The target is an SCP domain-containing protein from Catenulispora.

Target sequence: MTPPSSPSVPTFNSAAAVASALTEISTVRSWQGAAPLNVDPALVQAASKHTSDMVRTRNFSHSGSDGSSPTSRAQSMGCWALTKELIARGKPGDDIVRALMQDPDARQALLGFWNHKIGISAQQDPKTGDVYWTIELAWT

Starting binder: MSATERLIERARRLAKEKNAELIGVKAAVRGKQAYLLFALRTPKGDFLYELVVNEDAPDEDIEVFELMEVDAEAFLKQ

Co-folded model of the target and the binder:
């Protein structure tokens, strides 16, 4: 009996993954005495646009394929107070929040009290199964 | 010298090290920690930084975080 061909790309529920990441961030922030971040539609749109671009191009970078920067993408959605963009690539079920917190600058952005707003997007590449993440954090 | 004043001096030193102009400073204290958020205008662009220190800790323990490149004038008007 030959083994089946490589398994299909595992099912990925973007909404559930984003909700789980937000809960994880809120939980760690509460341990530090920081208020939960408010999900901001403009930041979600910026994160979604960039995540989609990375999946489409398979270019894992803060630079957009159109030459945009994290700041210019947030500005295009009406947010002028972006403090940090975080990106991650992994597999379904990976704890990307924990992975990002290994970087001291990323950890400070996620847990610092200056930030009040967040937008998260996650999207699976249907061909490779890789999950791309963008997190946008803003002062106001 | 207060922890906030120590952070401001550290930010000024960082600006000199980077040949930068210190633009905009926001300070806060939460519990025993002092925080400073500021932007440095450098020849390569404007960058947002955060400094953190426990008020009882020496200046060697001041943590320096580089957040990201920003449009400092637009950011500071927020």
């Amino acid at each position: 009996m030959t083994p089946p061909s490589s398994p299909s790309v595992p099912t990925f529920n973007s909404a559930a993954a984003v909700a789980s990441a937000l809960t994880e961030i809120s939980t760690v922030r509460s341990w530090q005495g920081a208020a939960p971040l408010n999900v901001d539609p403009a930041l979600v749109q910026a994160a979604s646009k960039h995540t989609s671009d990375m999946v489409r191009t398979r270019n894992f970078s803060h630079s957009g394929s159109d030459g945009s920067s994290p700041t210019s993408r947030a500005q295009s959605m009406g947010c002028w107070a972006l403090t940090k963009e975080l990106i991650a690539r992994g597999k379904p079920g990976d704890d990307i929040v924990r992975a990002l917190m290994q970087d001291p600058d990323a950890r400070q952005a996620l847990l610092g009290f200056w930030n009040h707003k967040i937008g998260i997007s996650a999207q699976q590449d249907p061909k490779t199964g890789d999950v791309y993440w963008t997190i946008e954090l803003a002062w106001t | 010298m207060s922890a906030t004043e120590r952070l401001i001096e550290r930010a000024r030193r960082l600006a000199k090290e980077k040949n930068a102009e210190l633009i905009g400073v926001k300070a806060a204290v939460r519990g025993k920690q002092a925080y400073l958020l500021f932007a440095l205008r450098t020849p390569k662009g404007d960058f947002l930084y955060e400094l953190v220190v426990n008020e009882d800790a020496p200046d060697e323990d001041i943590e320096v975080f580089e957040l990201m490149e920003v449009d400092a004038e637009a950011f500071l008007k927020q």

All structures and binding effects described here come from computation, not from measurement.

The first mutant combines K26A, P43A and Q78R. In the starting binder, Lys26 lies against the target's Trp114 and Trp139, Gln78 rests on its Trp80 and Ala81, and Pro43 has no lasting contact. Compared with the start, predicted binding is much weaker. The mutant cannot be placed reliably on the target. Losing the long lysine chain beside the tryptophans may contribute, but the changes can't be separated. The start remains the best design so far.

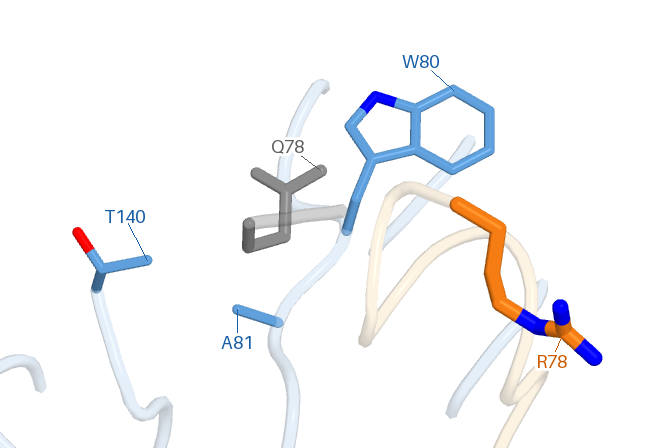
Q78R overlaid on the earlier pose, with the old side chain in gray, the new one in orange, and target Trp80, Ala81 and Thr140 in blue. Here and below, any dashes link polar atoms that lie close in one sampled model; a bond that most other predictions lack is treated as absent in the text.

Next come M68Y and V70W. The binder's Met68 nestles among target Pro70, Thr71, Leu82, Thr83 and Lys84, while its Val70 only grazes target Thr71 and Leu82. With this pair, the binder is predicted to grip far worse, and no clear binding mode emerges. Two large rings so close together may overcrowd this patch.

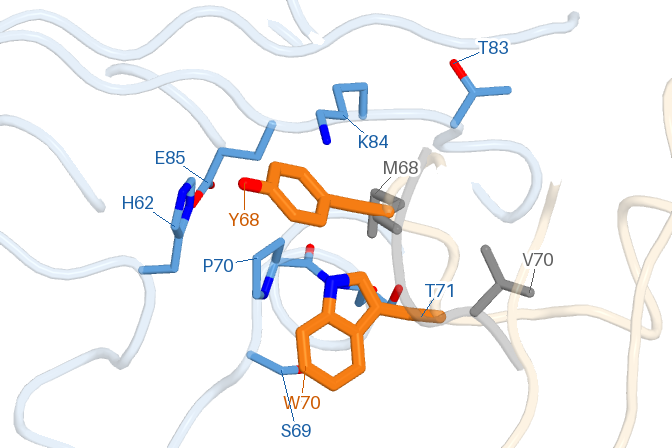
M68Y and V70W on the earlier pose, near target Pro70, Thr71, Thr83 and Lys84.

Now take A27M, R30Y and E50S. Binder Ala27 brushes target Trp114, Arg30 leans on target Phe113, and Glu50 both touches and hydrogen-bonds to target Gln108 and Trp114. If these changes were made, binding would probably be badly compromised. The modelled complex is too uncertain to read, though serine may be too short to reach the glutamate's partners.

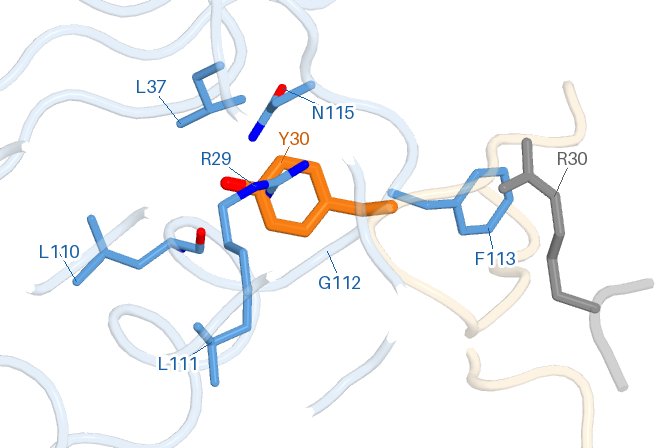
R30Y on the earlier pose, with target residues including Leu111, Gly112 and Phe113.

R30L and Y35V alter neighbouring binder strands, where Arg30 and Tyr35 share the target's Phe113 and Tyr35 also meets its Trp114. Against the best design so far, this mutant is computed to be much weaker, with no dependable placement. Both replacements are shorter and plausibly leave those target rings poorly covered.

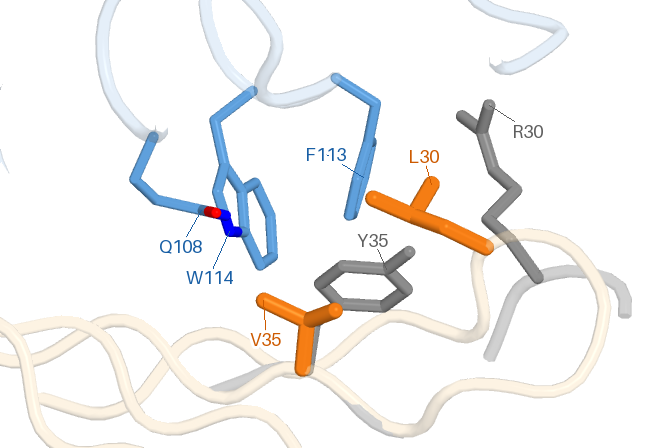
R30L and Y35V on the earlier pose, beside target Gln108, Phe113 and Trp114.

Another mutant pairs R30M with A74H. Binder Arg30 contacts target Phe113, and Ala74, in the binder's second helix, sits against target Trp80. With these changes, the binder is expected to grip worse. Met30 and His74 keep the same partners, binder Met68 gains a backbone hydrogen bond to target Thr83, and binder Asp71 now touches Trp80. However, binder Glu50 loses its packing against target Gln108 and its hydrogen bond to Trp114, and binder Phe65 leaves target Pro104. This suggests a shift that loosens one side of the interface, which either change could cause.

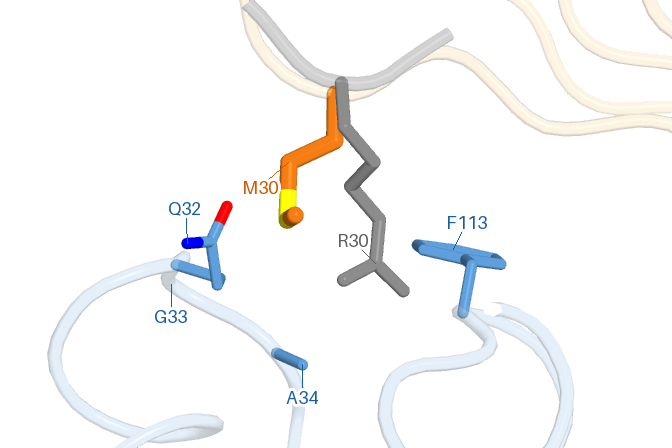
R30M with target Gln32, Gly33, Ala34 and Phe113.

V52R and M68F replace the binder's Val52, which only skims target Gln108, and its Met68, which spans target Pro70, Thr71 and Leu82 through Lys84. Making both would probably do severe harm to binding. No trustworthy arrangement results, so the cause could be the bulky new charge, the rigid ring in place of flexible methionine, or both.

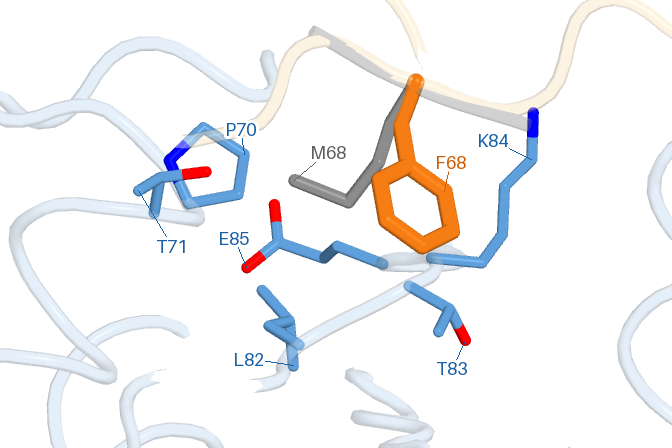
M68F on the earlier pose, among target Pro70, Thr71 and Leu82 through Glu85.

Consider R30V, D71H and F75R. Binder Arg30 lies on target Phe113, Asp71 hydrogen-bonds to target Gln75, and Phe75 fits against target Ala81, Thr83 and Trp139. Relative to the best design so far, predicted binding is far weaker, and the binder's position is unresolved. Putting a charge into the phenylalanine's largely nonpolar niche is one suspect, although the other changes also disturb contact residues.

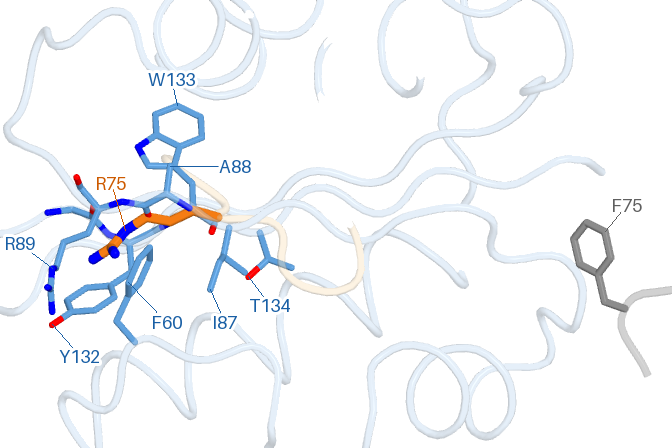
F75R on the earlier pose, with target residues including Phe60, Ile87, Arg89 and Trp133.

V70S is a single change in a binder loop, where valine makes only glancing contact with target Thr71 and Leu82. With serine there, the modelled grip is far worse and no convincing complex forms. Such light contacts don't explain the loss. Perhaps the nonpolar valine helps shape the loop between the binder's fourth strand and second helix.

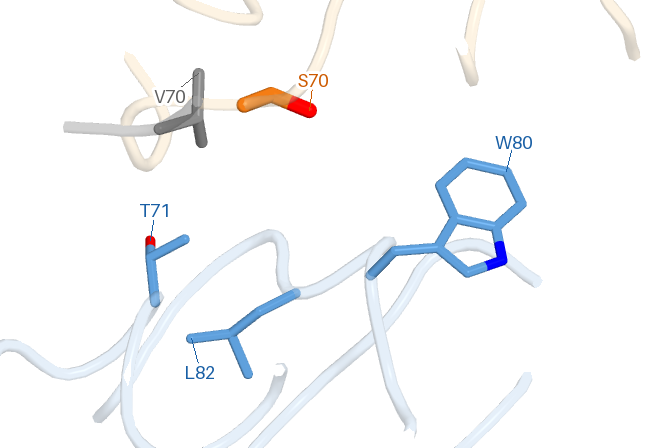
V70S near target Thr71, Trp80 and Leu82.

K26A returns, this time with F65Y. Binder Lys26 runs alongside target Trp114 and Trp139, and binder Phe65 covers target Pro104 and Gln108. If both were changed, binding would probably suffer greatly. The prediction settles on no firm pose. Both mutants containing K26A fare badly, which hints that the lysine matters, but neither tests it alone.

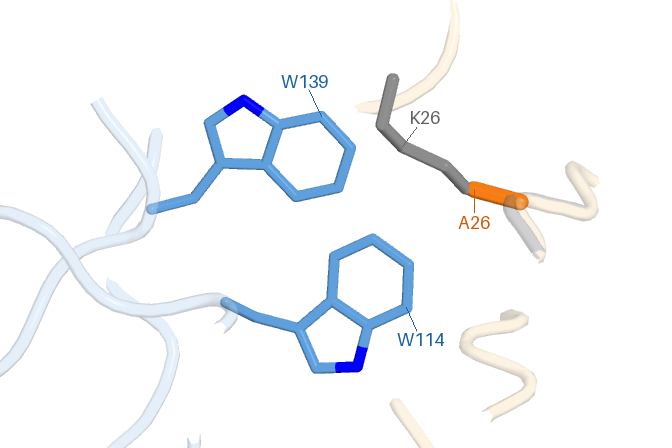
K26A on the earlier pose, next to target Trp114 and Trp139.

The next mutant carries K26I, E66K and M68Y. Binder Lys26 touches target Trp114 and Trp139, Glu66 bonds through its backbone to target Lys84, and Met68 occupies the patch around target Thr83. Versus the best design so far, computed binding is much weaker, with no interface reliable enough to inspect. Lysine at 66 might repel target Lys84, and a ring at 68 again accompanies a loss, but neither effect is isolated.

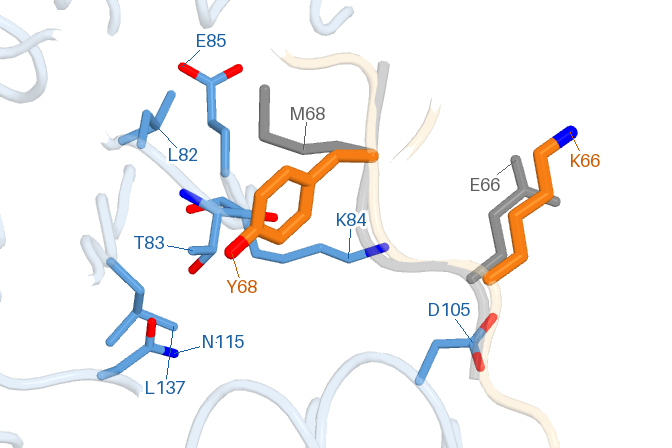
M68Y and E66K on the earlier pose, near target Thr83, Lys84, Glu85 and Asp105.

L48T changes a leucine on the binder's third strand that presses against target Thr83. With this change alone, the binder is predicted to hold on far less well. Thr48 makes no steady contact with the target. The binder gains backbone hydrogen bonds from Met68 to target Thr83 and from Phe75 to target Trp139. Meanwhile, its Glu50 stops resting on target Gln108 and bonding to Trp114, and its Phe65 parts from target Pro104. Leucine's nonpolar reach probably helps seat the whole sheet.

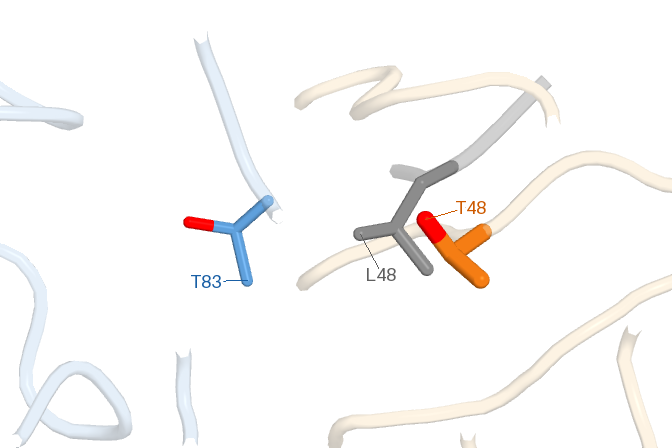
L48T beside target Thr83.

A28V adds two methyl groups on the binder's first strand, where alanine sits against target Phe113 and Trp114. If it were made, binding would probably be severely impaired. The mutant finds no well-defined position on the target. The likely reason is that those rings approach the strand too closely to admit a branched side chain.

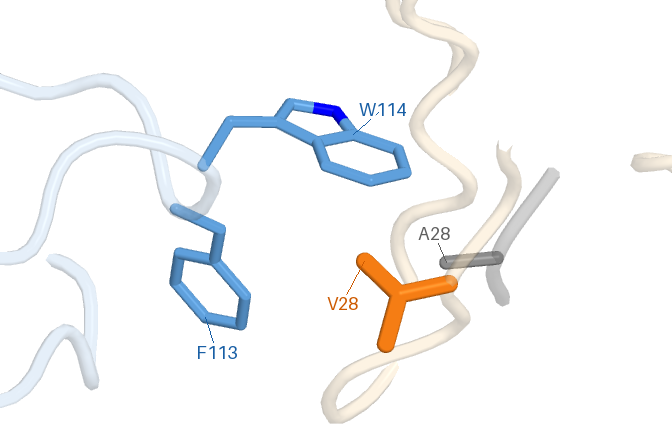
A28V facing target Phe113 and Trp114.

A27L and E50I replace the binder's Ala27, in marginal contact with target Trp114, and its Glu50, hydrogen-bonded to target Gln108 and Trp114. Set against the best design so far, the pair is predicted to be much weaker, and its placement is uncertain. An isoleucine side chain cannot form those hydrogen bonds, which may account for the loss, though the added bulk at 27 could also matter.

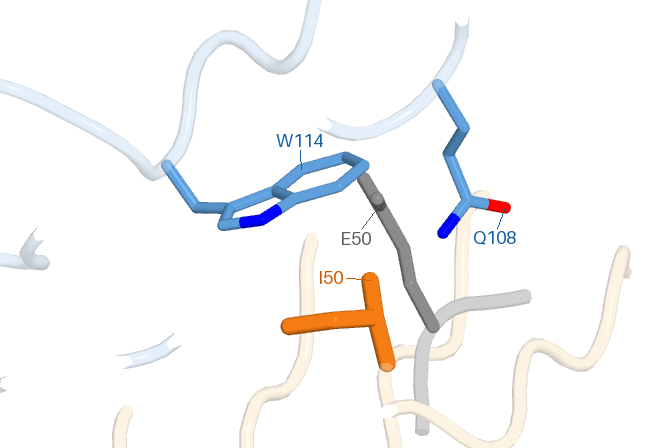
E50I with target Gln108 and Trp114.

L48F and V52S both fall on the binder's third strand, where Leu48 meets target Thr83 and Val52 just reaches target Gln108. With them, the expected grip is far worse, and there is no credible pose to examine. Phenylalanine may fit poorly in leucine's space, or serine may make the strand less stable.

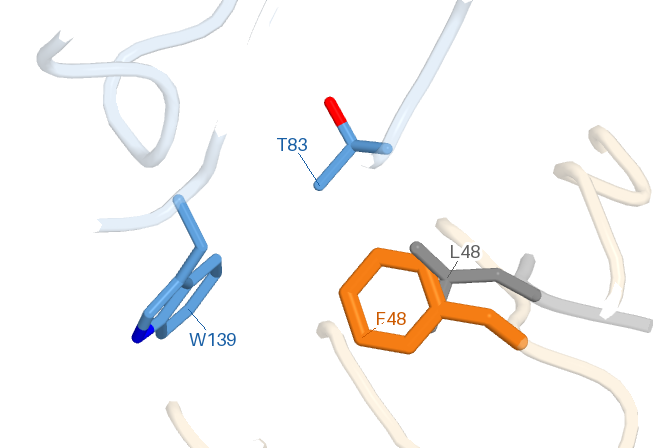
L48F near target Thr83 and Trp139.

L67V shortens a residue on the binder's fourth strand that lies against target Thr83 and makes a backbone hydrogen bond to target Lys84. This swap would probably compromise binding heavily. The model leaves the docking unsettled. Valine retains the backbone groups, so leucine's length or shape is presumably what counts. No change has been kept up to this point.

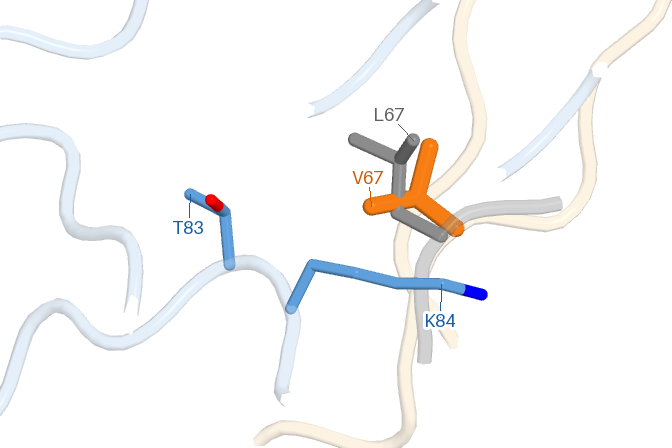
L67V on the earlier pose, alongside target Thr83 and Lys84.

M68D puts a short acidic side chain where the binder's methionine touches target Pro70, Thr71, Leu82, Thr83 and Lys84. Compared with the best design so far, predicted binding is stronger. Asp68 stays against Thr83 and Lys84, forms a salt bridge with that lysine, and hydrogen-bonds to the backbone of target Glu85. Its own backbone also pairs with that of Thr83. That pairing appears in losing mutants too, so the new side-chain interactions are the likelier source of the gain.

Elsewhere in the binder, Leu67 trades its backbone bond to target Lys84 for packing, Val70 reaches target Trp139 as Lys26 leaves it, and Phe75 slips off target Ala81. M68D is carried forward.

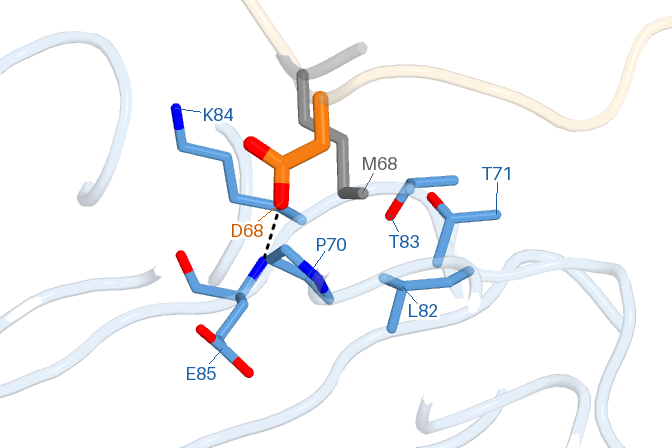
M68D among target Pro70, Thr71, Leu82, Thr83, Lys84 and Glu85.

On that background come K16R and E50D. Lys16, in the binder's first helix, has no persistent target contact, while its Glu50 touches and hydrogen-bonds to target Gln108 and Trp114. With the pair, the binder is predicted to grip better. Asp50 keeps the hydrogen bonds and still rests on Gln108, though no longer on Trp114, and Arg16 stays out of the interface. A shorter acid may make the same bonds with less flexibility to lose, but an indirect effect of Arg16 can't be excluded. Both changes are kept.

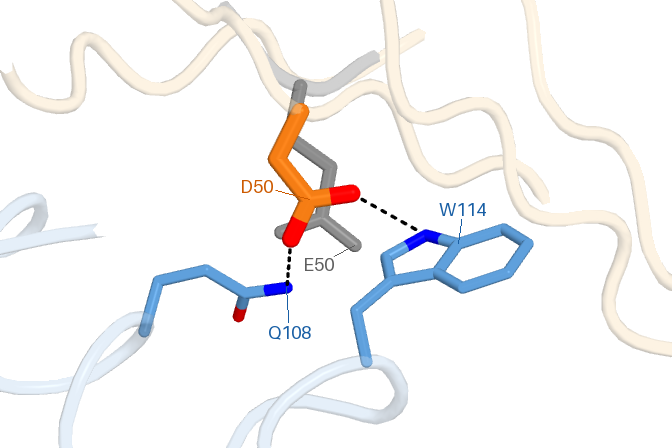
E50D beside target Gln108 and Trp114.

F38A, A39I and E73D involve two residues on the binder's second strand and one in its second helix, none in steady contact with the target. If they were made, binding would probably improve over the best design so far. The new residues don't engage the target either. Still, binder Phe75 gains contact with target Ala81 and Thr83, and binder Gln78 with Ala81, while binder Leu48 and Val70 lose contact with target Trp139. Repacking within the binder may adjust how its second helix meets the target, though no single change can be credited. All three go forward.

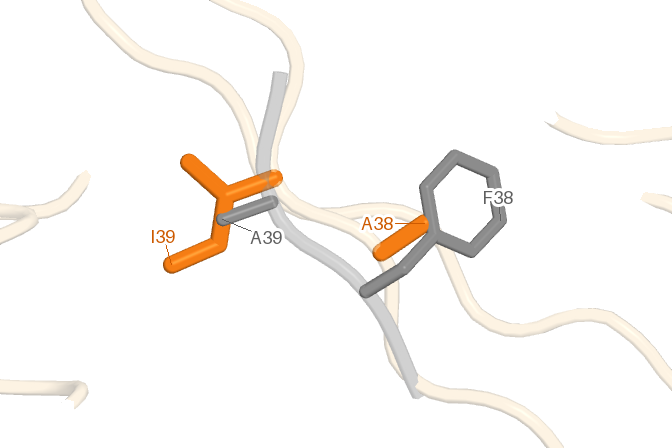
F38A and A39I in the binder, with no target residue close enough to be drawn.

Q78M changes the binder's C-terminal glutamine, which now lies against target Trp80, Ala81, Trp139 and Thr140. Against the best design so far, computed binding is about equivalent. Methionine touches the same residues, suggesting that a side chain of similar length serves here with or without an amide. Gln78 stays.

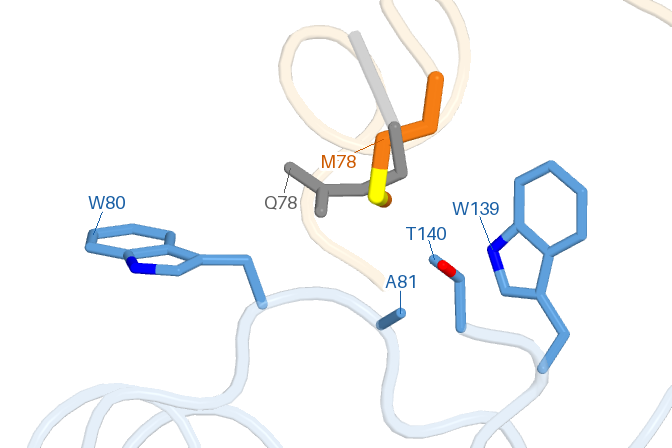
Q78M with target Trp80, Ala81, Trp139 and Thr140.

The best design overall carries K16R, F38A, A39I, E50D, M68D and E73D. It is predicted to bind far better than the start, and its interface is modelled with confidence.

Its sequence: MSATERLIERARRLAREKNAELIGVKAAVRGKQAYLLAILRTPKGDFLYDLVVNEDAPDEDIEVFELDEVDADAFLKQ

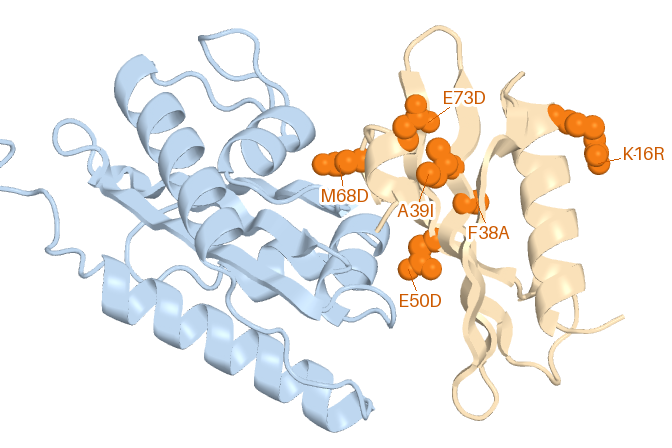
The whole final complex, with the target in pale blue, the binder in pale orange, and side chains that differ from the start as orange spheres.

For this target, the predictions favor a binder strand that runs along target Thr83 to Glu85 and makes backbone hydrogen bonds there. The clearest gain comes from aspartate at binder position 68, which pairs with target Lys84 and bonds to the Glu85 backbone. Leucines at binder positions 48 and 67 are favored against target Thr83, since shortening either to the branched residue tried is very costly. Valine is preferred to serine at binder position 70.

Around target Phe113 and Trp114, the favored binder surface has a small Ala28 surrounded by the longer Lys26, Arg30, Tyr35 and Leu37. An acid at binder position 50 hydrogen-bonds to target Gln108, with aspartate in the best design, and binder Phe65 covers target Pro104. On the other side, binder Asp71 bonds to target Gln75, while Ala74, Phe75 and either glutamine or methionine at 78 cover the target's Trp80, Ala81 and Trp139. Positions outside the interface also appear to influence this fit.

The predictions argue most directly against valine at binder position 28, threonine at 48, valine at 67 and serine at 70. Aromatic rings at 68, losing the acid at 50, shortening 26 or 35, and a charge at 75 also look unfavorable, but that evidence comes only from mutants with several changes at once.